# Antibody variants against molybdopterin converting factor

The target was molybdopterin converting factor from Prolixibacteraceae: MNRKIVCFAGLKKFFGDETSVEVAPEESYANLLEKLGELNPEAKEVLTSCRIAVNEKFVPLDETIKDQTTLFLIPPSSGG

The starting antibody Fv, numbered sequentially along each chain, was: VH: QITLKESGPTLVKPTQTLTLTCTVSGFSVADSNVHWIRQPPGKALEWLGVIYGGGEKIYNAAFMSRLTITKDNSKNQVVLTMNNMDPVDTATYYCAREEGIGFGLGYWGQGTLVTVSS VL: DIQMTQSPSSLSASVGDRVTITCKASQDIYNDLAWYQQKPGKAPKLLIYDASKRQTGVPDRFSGSGYGTDFTFTISSLQPEDIATYFCQQILSLRRTFGQGTKLEIK

In silico complex, binder last:
Amino acid sequence: MNRKIVCFAGLKKFFGDETSVEVAPEESYANLLEKLGELNPEAKEVLTSCRIAVNEKFVPLDETIKDQTTLFLIPPSSGG
Amino acid sequence: QITLKESGPTLVKPTQTLTLTCTVSGFSVADSNVHWIRQPPGKALEWLGVIYGGGEKIYNAAFMSRLTITKDNSKNQVVLTMNNMDPVDTATYYCAREEGIGFGLGYWGQGTLVTVSS
Amino acid sequence: DIQMTQSPSSLSASVGDRVTITCKASQDIYNDLAWYQQKPGKAPKLLIYDASKRQTGVPDRFSGSGYGTDFTFTISSLQPEDIATYFCQQILSLRRTFGQGTKLEIK
């Protein structure tokens, strides 16, 4: 099943406003980030610092993806 | 040097709209997440909302009906607008920059006291 | 919303004392917790992020611990300049919430 990912801030230049990835039943949010890095290797560095939010709450990256809701991909605030 | 500074009126009448501007230096609002927080005199900090570098916004549910956060990347400014002000909205208003690591609020403006009274 | 409850609401201690403040979350927030110091008349200052990690430039006497719902902030040896109100903040929800604050006074 494909999972819809809304990309925040500078992530839009790597993946657009939204993207999707196919997720297997036992995959974690960390696995999802790895798949995104494979889709666009130029994003690999920023992805190491990103967090994922579901229903407006961050999720632990080692947790298995459990629901079908939209995922927010949120990069850190960059310093000046 | 990273700095944030809140500016705007210090006295507002009930029912009026408050507009505060956060002017930043040493970083770009296009690449940073900026929060608004208020503190009524002698009371706790109250988080109001955030605008992300890409323009995405999340608001405190209690204020969503009358709160708007916008930004102007070319002026390096973030703007808070709060409609229908009431005396209970009297507070010091802060803008703050979110840190990249840990997502804490690492840089704060000095704050501006807004008094709402007839 | 995730509620954050601090204890105590205020305390008084002597220079050199070990001071402990607690913060309890209404639900599991893992380690998504920050601690702030606010001196009278000043903006808050971030001291601790990720529940236990010290922000750059923060003295070693300040520390934090906890995971899940119960968090502790400690000053190992109280100094006169530590007179402040201390706040915790949960970061797990994008709609952040602060604790009500703990006012620390020196005897």

All structures and outcomes described here were predicted by computation, and none was measured in an experiment.

## The first and second heavy-chain loops

With heavy-chain p.Ser32Gln applied, predicted binding stayed about the same. In CDR-H1, Ser32 had hydrogen-bonded to the backbone of target Ser78. The longer glutamine kept that bond, rested against the same residue and added a hydrogen bond to target Ser77. However, heavy-chain Asp31 lost its hydrogen bonds to target Ser78, and heavy-chain Tyr52 lost touch with target Ile74. The gains and losses may have cancelled out. The starting design remained the template, the best design so far and the basis for the next variant.

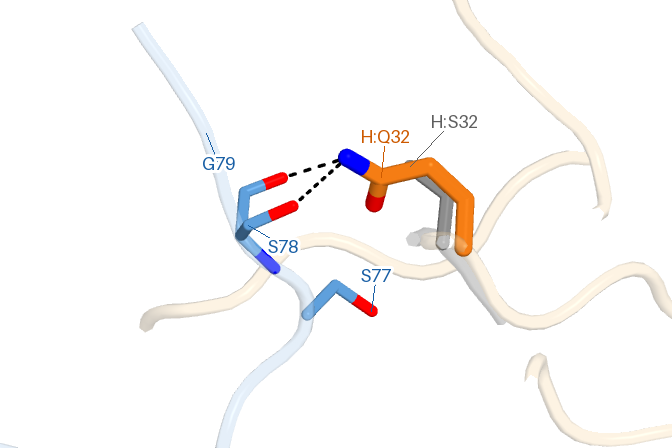
Heavy-chain p.Ser32Gln, with the old side chain in gray, the new one in orange and target Ser77, Ser78 and Gly79 in blue. Here and below, any dashes link polar atoms that lie close in one sampled model; the text counts only contacts that most of the models share.

The heavy-chain p.Glu56Arg mutation sharply reduced predicted affinity. From CDR-H2, the glutamate had lain against target Phe8, hydrogen-bonded to the backbone of target Ala9 and formed a salt bridge with target Lys12. The arginine variant could not be placed reliably on the target. Reversing the charge probably turned an attraction to the lysine into repulsion, and the mutation was dropped.

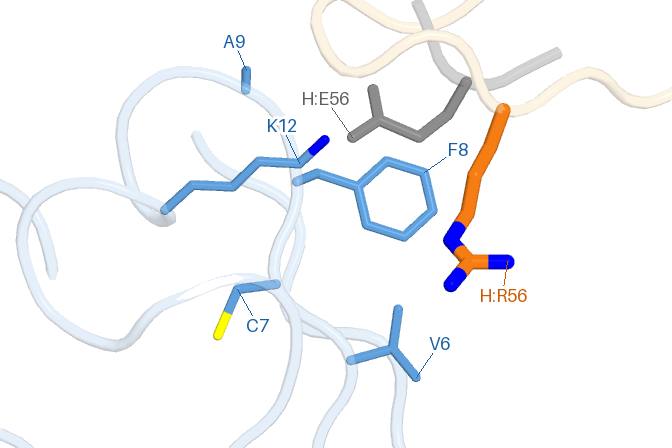
Heavy-chain p.Glu56Arg beside target Phe8, Ala9 and Lys12.

Given heavy-chain p.Ser32Arg, the variant was expected to bind far less well than the template. Arginine only grazed target Ser77 and Ser78, without the serine's hydrogen bond. Its heavy-chain neighbours suffered too: Asp31 lost its backbone-to-backbone bond with target Ser78, and Asn33 lost its hold on target Ser77. Heavy-chain Ile101 gained contacts with target Arg51, Phe58 and Ile74, but these apparently could not make up for the disturbance along CDR-H1. The template kept its serine.

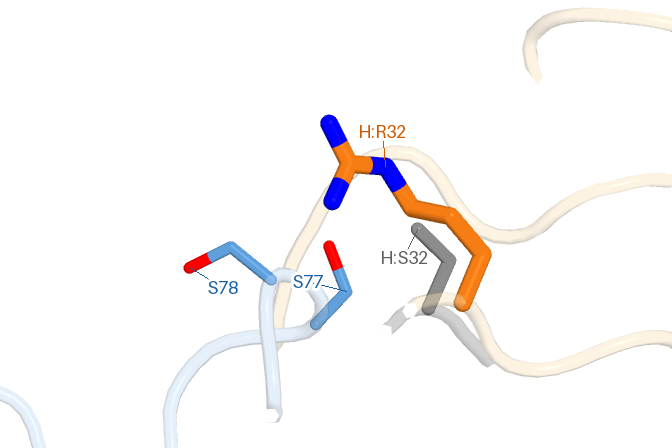
Heavy-chain p.Ser32Arg beside target Ser77 and Ser78.

## The third light-chain loop

Light-chain p.Ser93Gly was predicted to impair binding severely. This CDR-L3 serine made only glancing contact with target Glu56 and Lys57, yet the glycine variant had no dependable binding geometry. Direct contacts did not explain so large an effect. The flanking light-chain residues, Leu92 and Leu94, both formed backbone hydrogen bonds with the target, so a flexible glycine between them may have loosened a segment that needed to hold its shape. The mutation was set aside.

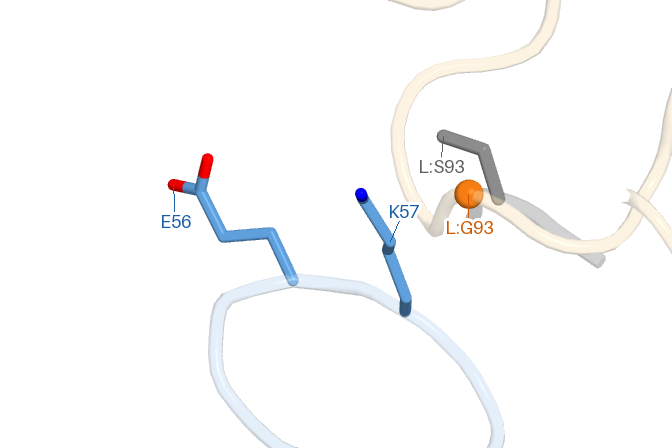
Light-chain p.Ser93Gly beside target Glu56 and Lys57.

The next mutation was light-chain p.Leu94Phe, and the computed outcome was a steep decline in binding. Leu94 had nestled among target Ala53, Glu56, Phe58 and Ile74, while its backbone paired with that of target Glu56. No trustworthy complex emerged with phenylalanine. Although also hydrophobic, its rigid ring was probably too large or the wrong shape for this patch, and leucine stayed.

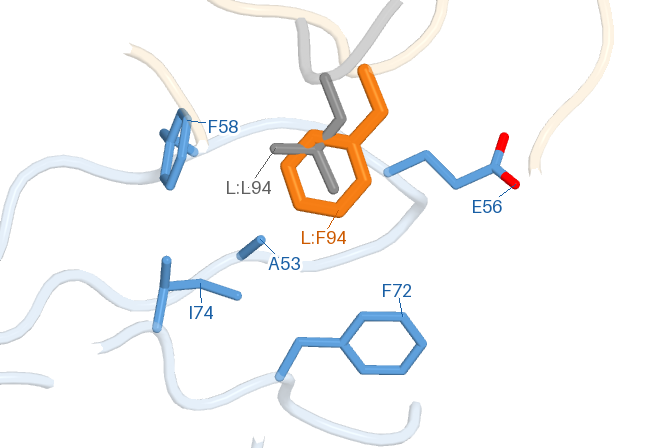
Light-chain p.Leu94Phe among target Ala53, Glu56, Phe58, Phe72 and Ile74.

## Facing target Ser77 and Lys57

The heavy-chain p.Asn33His variant showed improved binding in the prediction. Asn33, in CDR-H1, had leaned on target Ser77 and hydrogen-bonded to it through its own backbone. Histidine preserved both interactions and added a hydrogen bond to the backbone of target Pro75. Its compact ring carries nitrogens suited to such bonds, and it plausibly reached a partner that asparagine had left unused. This variant became the template.

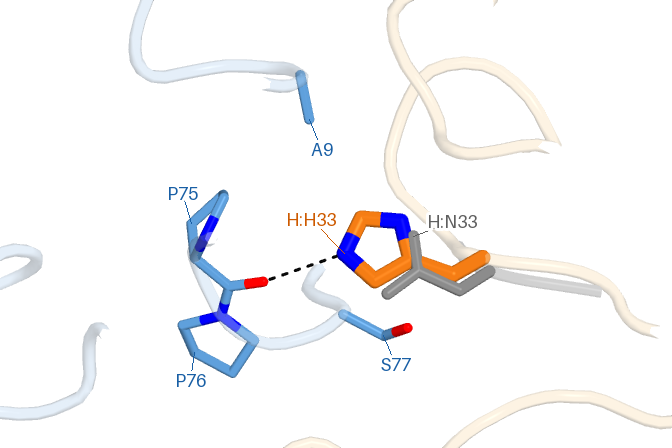
Heavy-chain p.Asn33His beside target Ala9, Pro75, Pro76 and Ser77.

When light-chain p.Ser93Asp was applied, modelled binding weakened greatly. Where serine had hardly engaged the target, aspartate pressed against target Lys57 and brought a negative charge close to target Glu56. Elsewhere, heavy-chain Ser32 lost its bond to target Ser78 and heavy-chain Phe103 came away from target Arg51 and Phe58, although heavy-chain Ile101 picked up target Ile74. Repulsion between the acids may have shifted the whole antibody. The mutation was not kept.

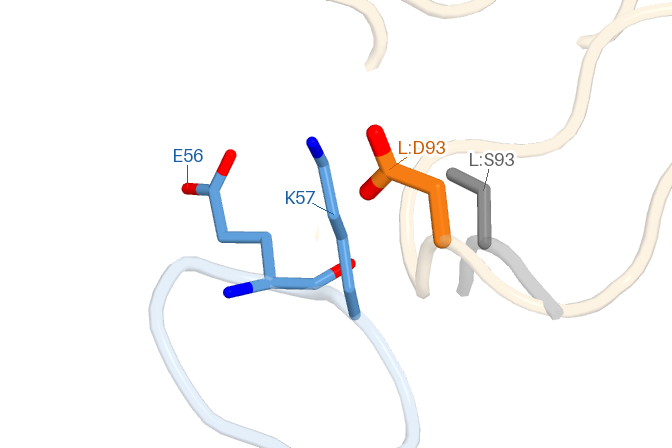
Light-chain p.Ser93Asp beside target Glu56 and Lys57.

The heavy-chain p.His33Trp mutation cut predicted affinity by a wide margin. Tryptophan spread across target Ile74, Pro75, Pro76 and Ser77, but the hydrogen bonds made by His33 disappeared. Heavy-chain Tyr52 also lost target Ile74, and heavy-chain Phe103 lost target Arg51 and Phe58, while heavy-chain Ile101 gained target Phe58 and Ile74. Covering more surface seemed a poor trade for well-placed polar bonds, and histidine remained.

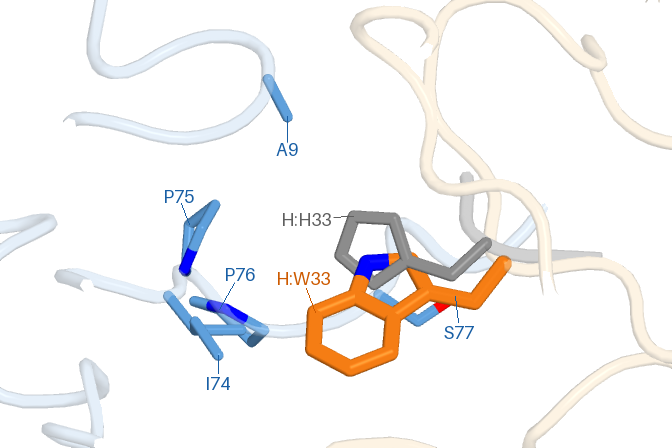
Heavy-chain p.His33Trp beside target Ile74, Pro75, Pro76 and Ser77.

With heavy-chain p.His33Ser, the variant was expected to fall far short of the template in binding. Its position on the target was uncertain, so its contacts could not be read. Serine was probably too short to reach the backbone of target Pro75 or to fill the space against target Ser77. With both a much larger and a much smaller residue faring badly, the site appeared to prefer a medium-sized polar side chain. His33 was carried forward.

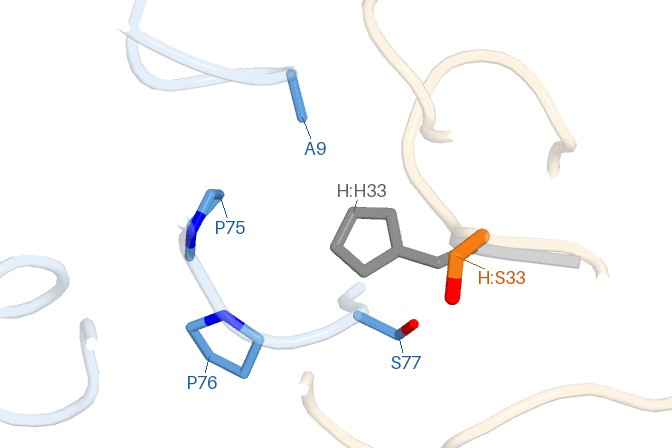
Heavy-chain p.His33Ser laid onto the template's pose, near target Ala9, Pro75, Pro76 and Ser77.

## The third heavy-chain loop

Heavy-chain p.Phe103Trp was predicted to improve binding. In the template, this CDR-H3 phenylalanine lay against target Arg51, Phe58, Pro75 and Pro76. A broader aromatic ring could suit such a surface, since tryptophan stacks well with arginine, proline and other aromatics. In this variant's prediction, however, it made no consistent contact with the target, so the contacts left the gain unexplained. The mutation joined His33 in the template.

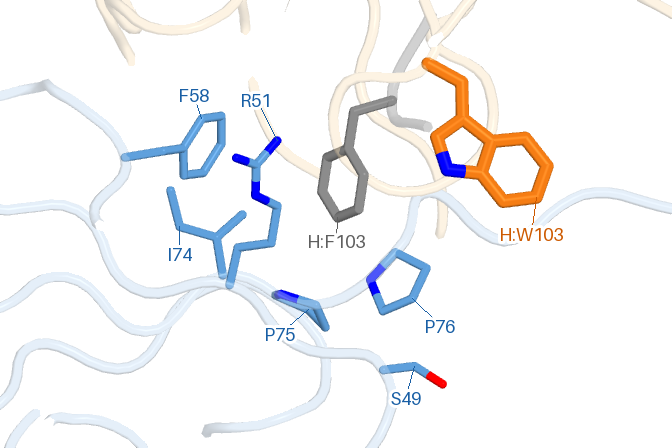
Heavy-chain p.Phe103Trp with target Arg51, Phe58, Ile74, Pro75 and Pro76.

The same loop then received heavy-chain p.Gly100Ala, and the computed outcome was an improvement in binding. Gly100 had shared a backbone hydrogen bond with target Ser77, whereas alanine merely brushed target Pro76 and Ser77. The benefit was therefore not evident from the contacts. Alanine allows fewer backbone conformations than glycine and may have steadied the loop. Ala100 was added to the template.

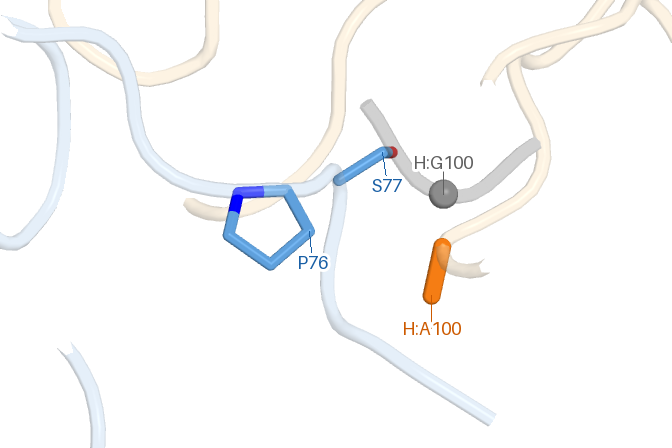
Heavy-chain p.Gly100Ala beside target Pro76 and Ser77.

## The beginning of the first heavy-chain loop

The heavy-chain p.Gly26His variant showed essentially unchanged binding in the prediction. Gly26 sat at the fringe of the interface, in faint contact with the target's terminal Gly80, and histidine did no more. The added ring apparently found nothing to hold, and the template stayed as it was.

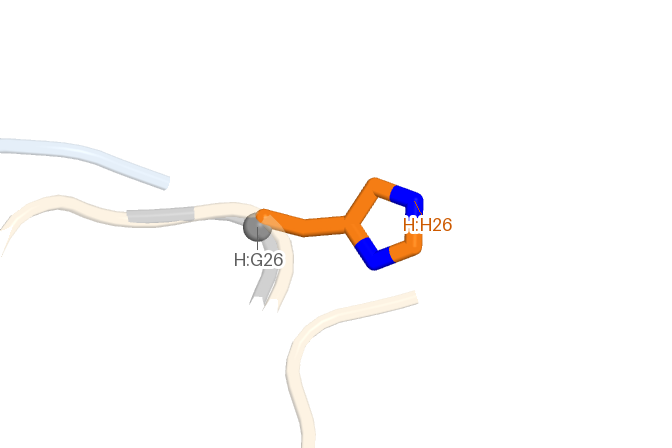
Heavy-chain p.Gly26His, with no target residue near enough to be drawn.

Given heavy-chain p.Gly26Arg, the variant was expected to bind about as well as the template. Despite its reach and positive charge, arginine only skimmed target Gly80, as glycine had. Such different residues behaving alike suggested that this position was too remote to matter much. Glycine was retained.

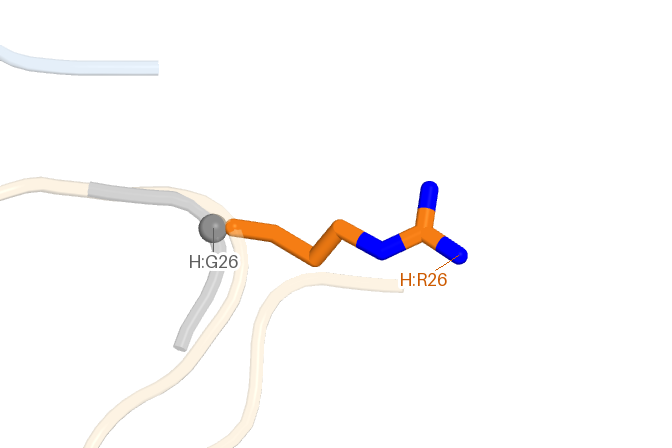
Heavy-chain p.Gly26Arg, with no target residue close enough to appear.

## Along the light-chain contact with target Glu56 to Phe58

Light-chain p.Ile91Leu made no appreciable difference to predicted binding. Ile91 had only marginal contact with target Phe58, and leucine was similarly distant from target Arg51 and Phe58. Moving the branch point of a hydrophobic side chain probably changed little where the fit was already loose. The template kept isoleucine.

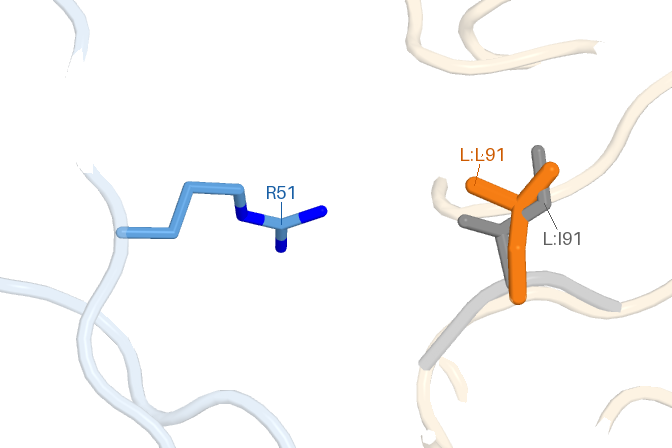
Light-chain p.Ile91Leu beside target Arg51.

Light-chain p.Ser93Gly was then made in the updated template, and the computed outcome was a large decline in binding. As before, serine scarcely met target Glu56 and Lys57, and the glycine variant could not be positioned with confidence. The heavy-chain gains had evidently not removed the need for this serine, whose role may have been to shape CDR-L3. It stayed in place.

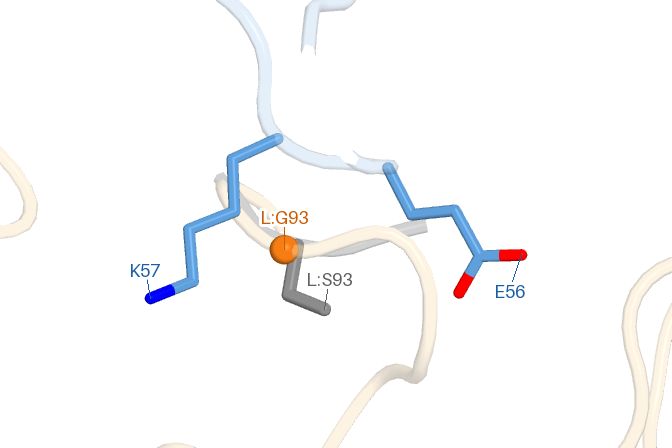
Light-chain p.Ser93Gly laid onto the template's pose, near target Glu56 and Lys57.

When light-chain p.Leu92Ile was applied, modelled binding held roughly steady. Both residues rested on target Phe58 and formed the same backbone-to-backbone hydrogen bond with it. An equally sized hydrophobic side chain seemed able to do the same job, but it offered no clear advantage, and Leu92 remained.

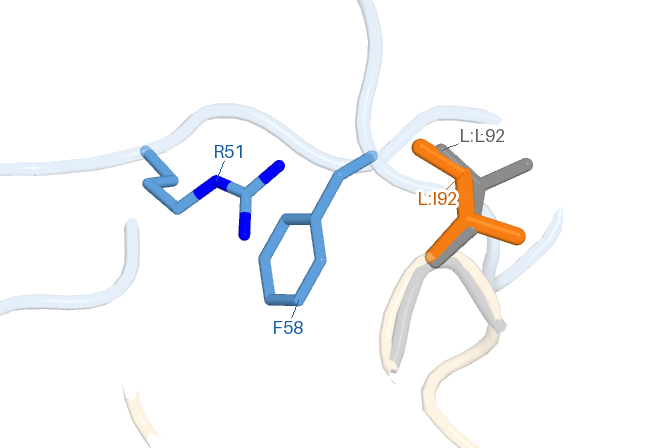
Light-chain p.Leu92Ile beside target Arg51 and Phe58.

The light-chain p.Leu94Ser mutation greatly lowered predicted affinity. In this template, Leu94 touched target Ala53, Glu56, Phe58, Phe72 and Ile74 and retained its backbone bond to target Glu56. The serine variant yielded no reliable arrangement of the complex. A small polar group would probably leave this largely hydrophobic patch unfilled. Together with the phenylalanine result, this pointed to a need for both the size and the nonpolar character of leucine, which was kept.

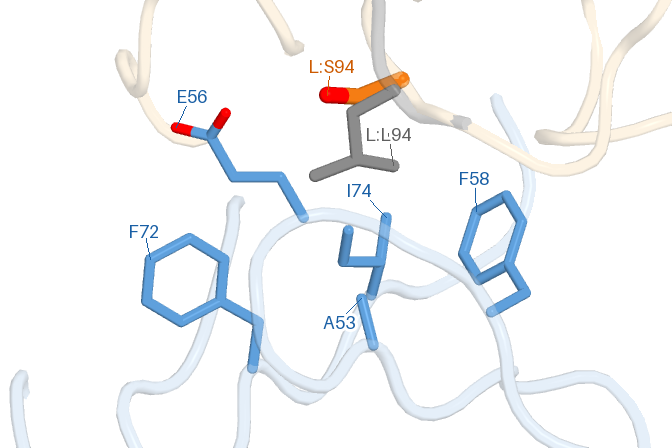
Light-chain p.Leu94Ser laid onto the template's pose, among target Ala53, Glu56, Phe58, Phe72 and Ile74.

## The whole interface

The best design overall combined heavy-chain p.Asn33His, p.Gly100Ala and p.Phe103Trp with the original light chain, and it was predicted to bind far better than the start. Its interface was modelled with confidence, and here heavy-chain Trp103 did settle against target Arg51, Phe58, Ile74, Pro75 and Pro76.

Its sequence was: VH: QITLKESGPTLVKPTQTLTLTCTVSGFSVADSHVHWIRQPPGKALEWLGVIYGGGEKIYNAAFMSRLTITKDNSKNQVVLTMNNMDPVDTATYYCAREEAIGWGLGYWGQGTLVTVSS VL: DIQMTQSPSSLSASVGDRVTITCKASQDIYNDLAWYQQKPGKAPKLLIYDASKRQTGVPDRFSGSGYGTDFTFTISSLQPEDIATYFCQQILSLRRTFGQGTKLEIK

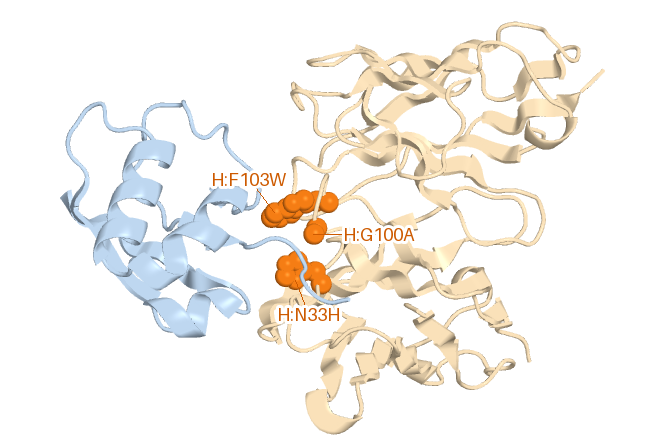
The whole final complex, with the target in pale blue, the antibody in pale orange and the side chains that differ from the start as orange spheres.

Along the target loop from Pro75 to Ser78, the predictions favored well-placed hydrogen bonds. These came from heavy-chain Ser32 and His33 and from the backbones of heavy-chain Asp31 and Glu98. In CDR-H3, they favored a large aromatic at position 103 and alanine over glycine at position 100. On the light chain, they called for leucine at position 94, in the hydrophobic patch around target Phe58 and Ile74, with serine at 93 and either leucine or isoleucine at 91 and 92.

Complementary charges surrounded these contacts, notably heavy-chain Glu56 opposite target Lys12. Light-chain Asp32 and Arg95 paired with target Arg51 and Glu56, respectively, although neither was varied. Heavy-chain position 26 accepted each residue tried.

The choices to avoid, according to the predictions, were arginine at heavy-chain 32 or 56, a very large or very small residue at heavy-chain 33, glycine or a negative charge at light-chain 93, and a bulky aromatic or small polar residue at light-chain 94.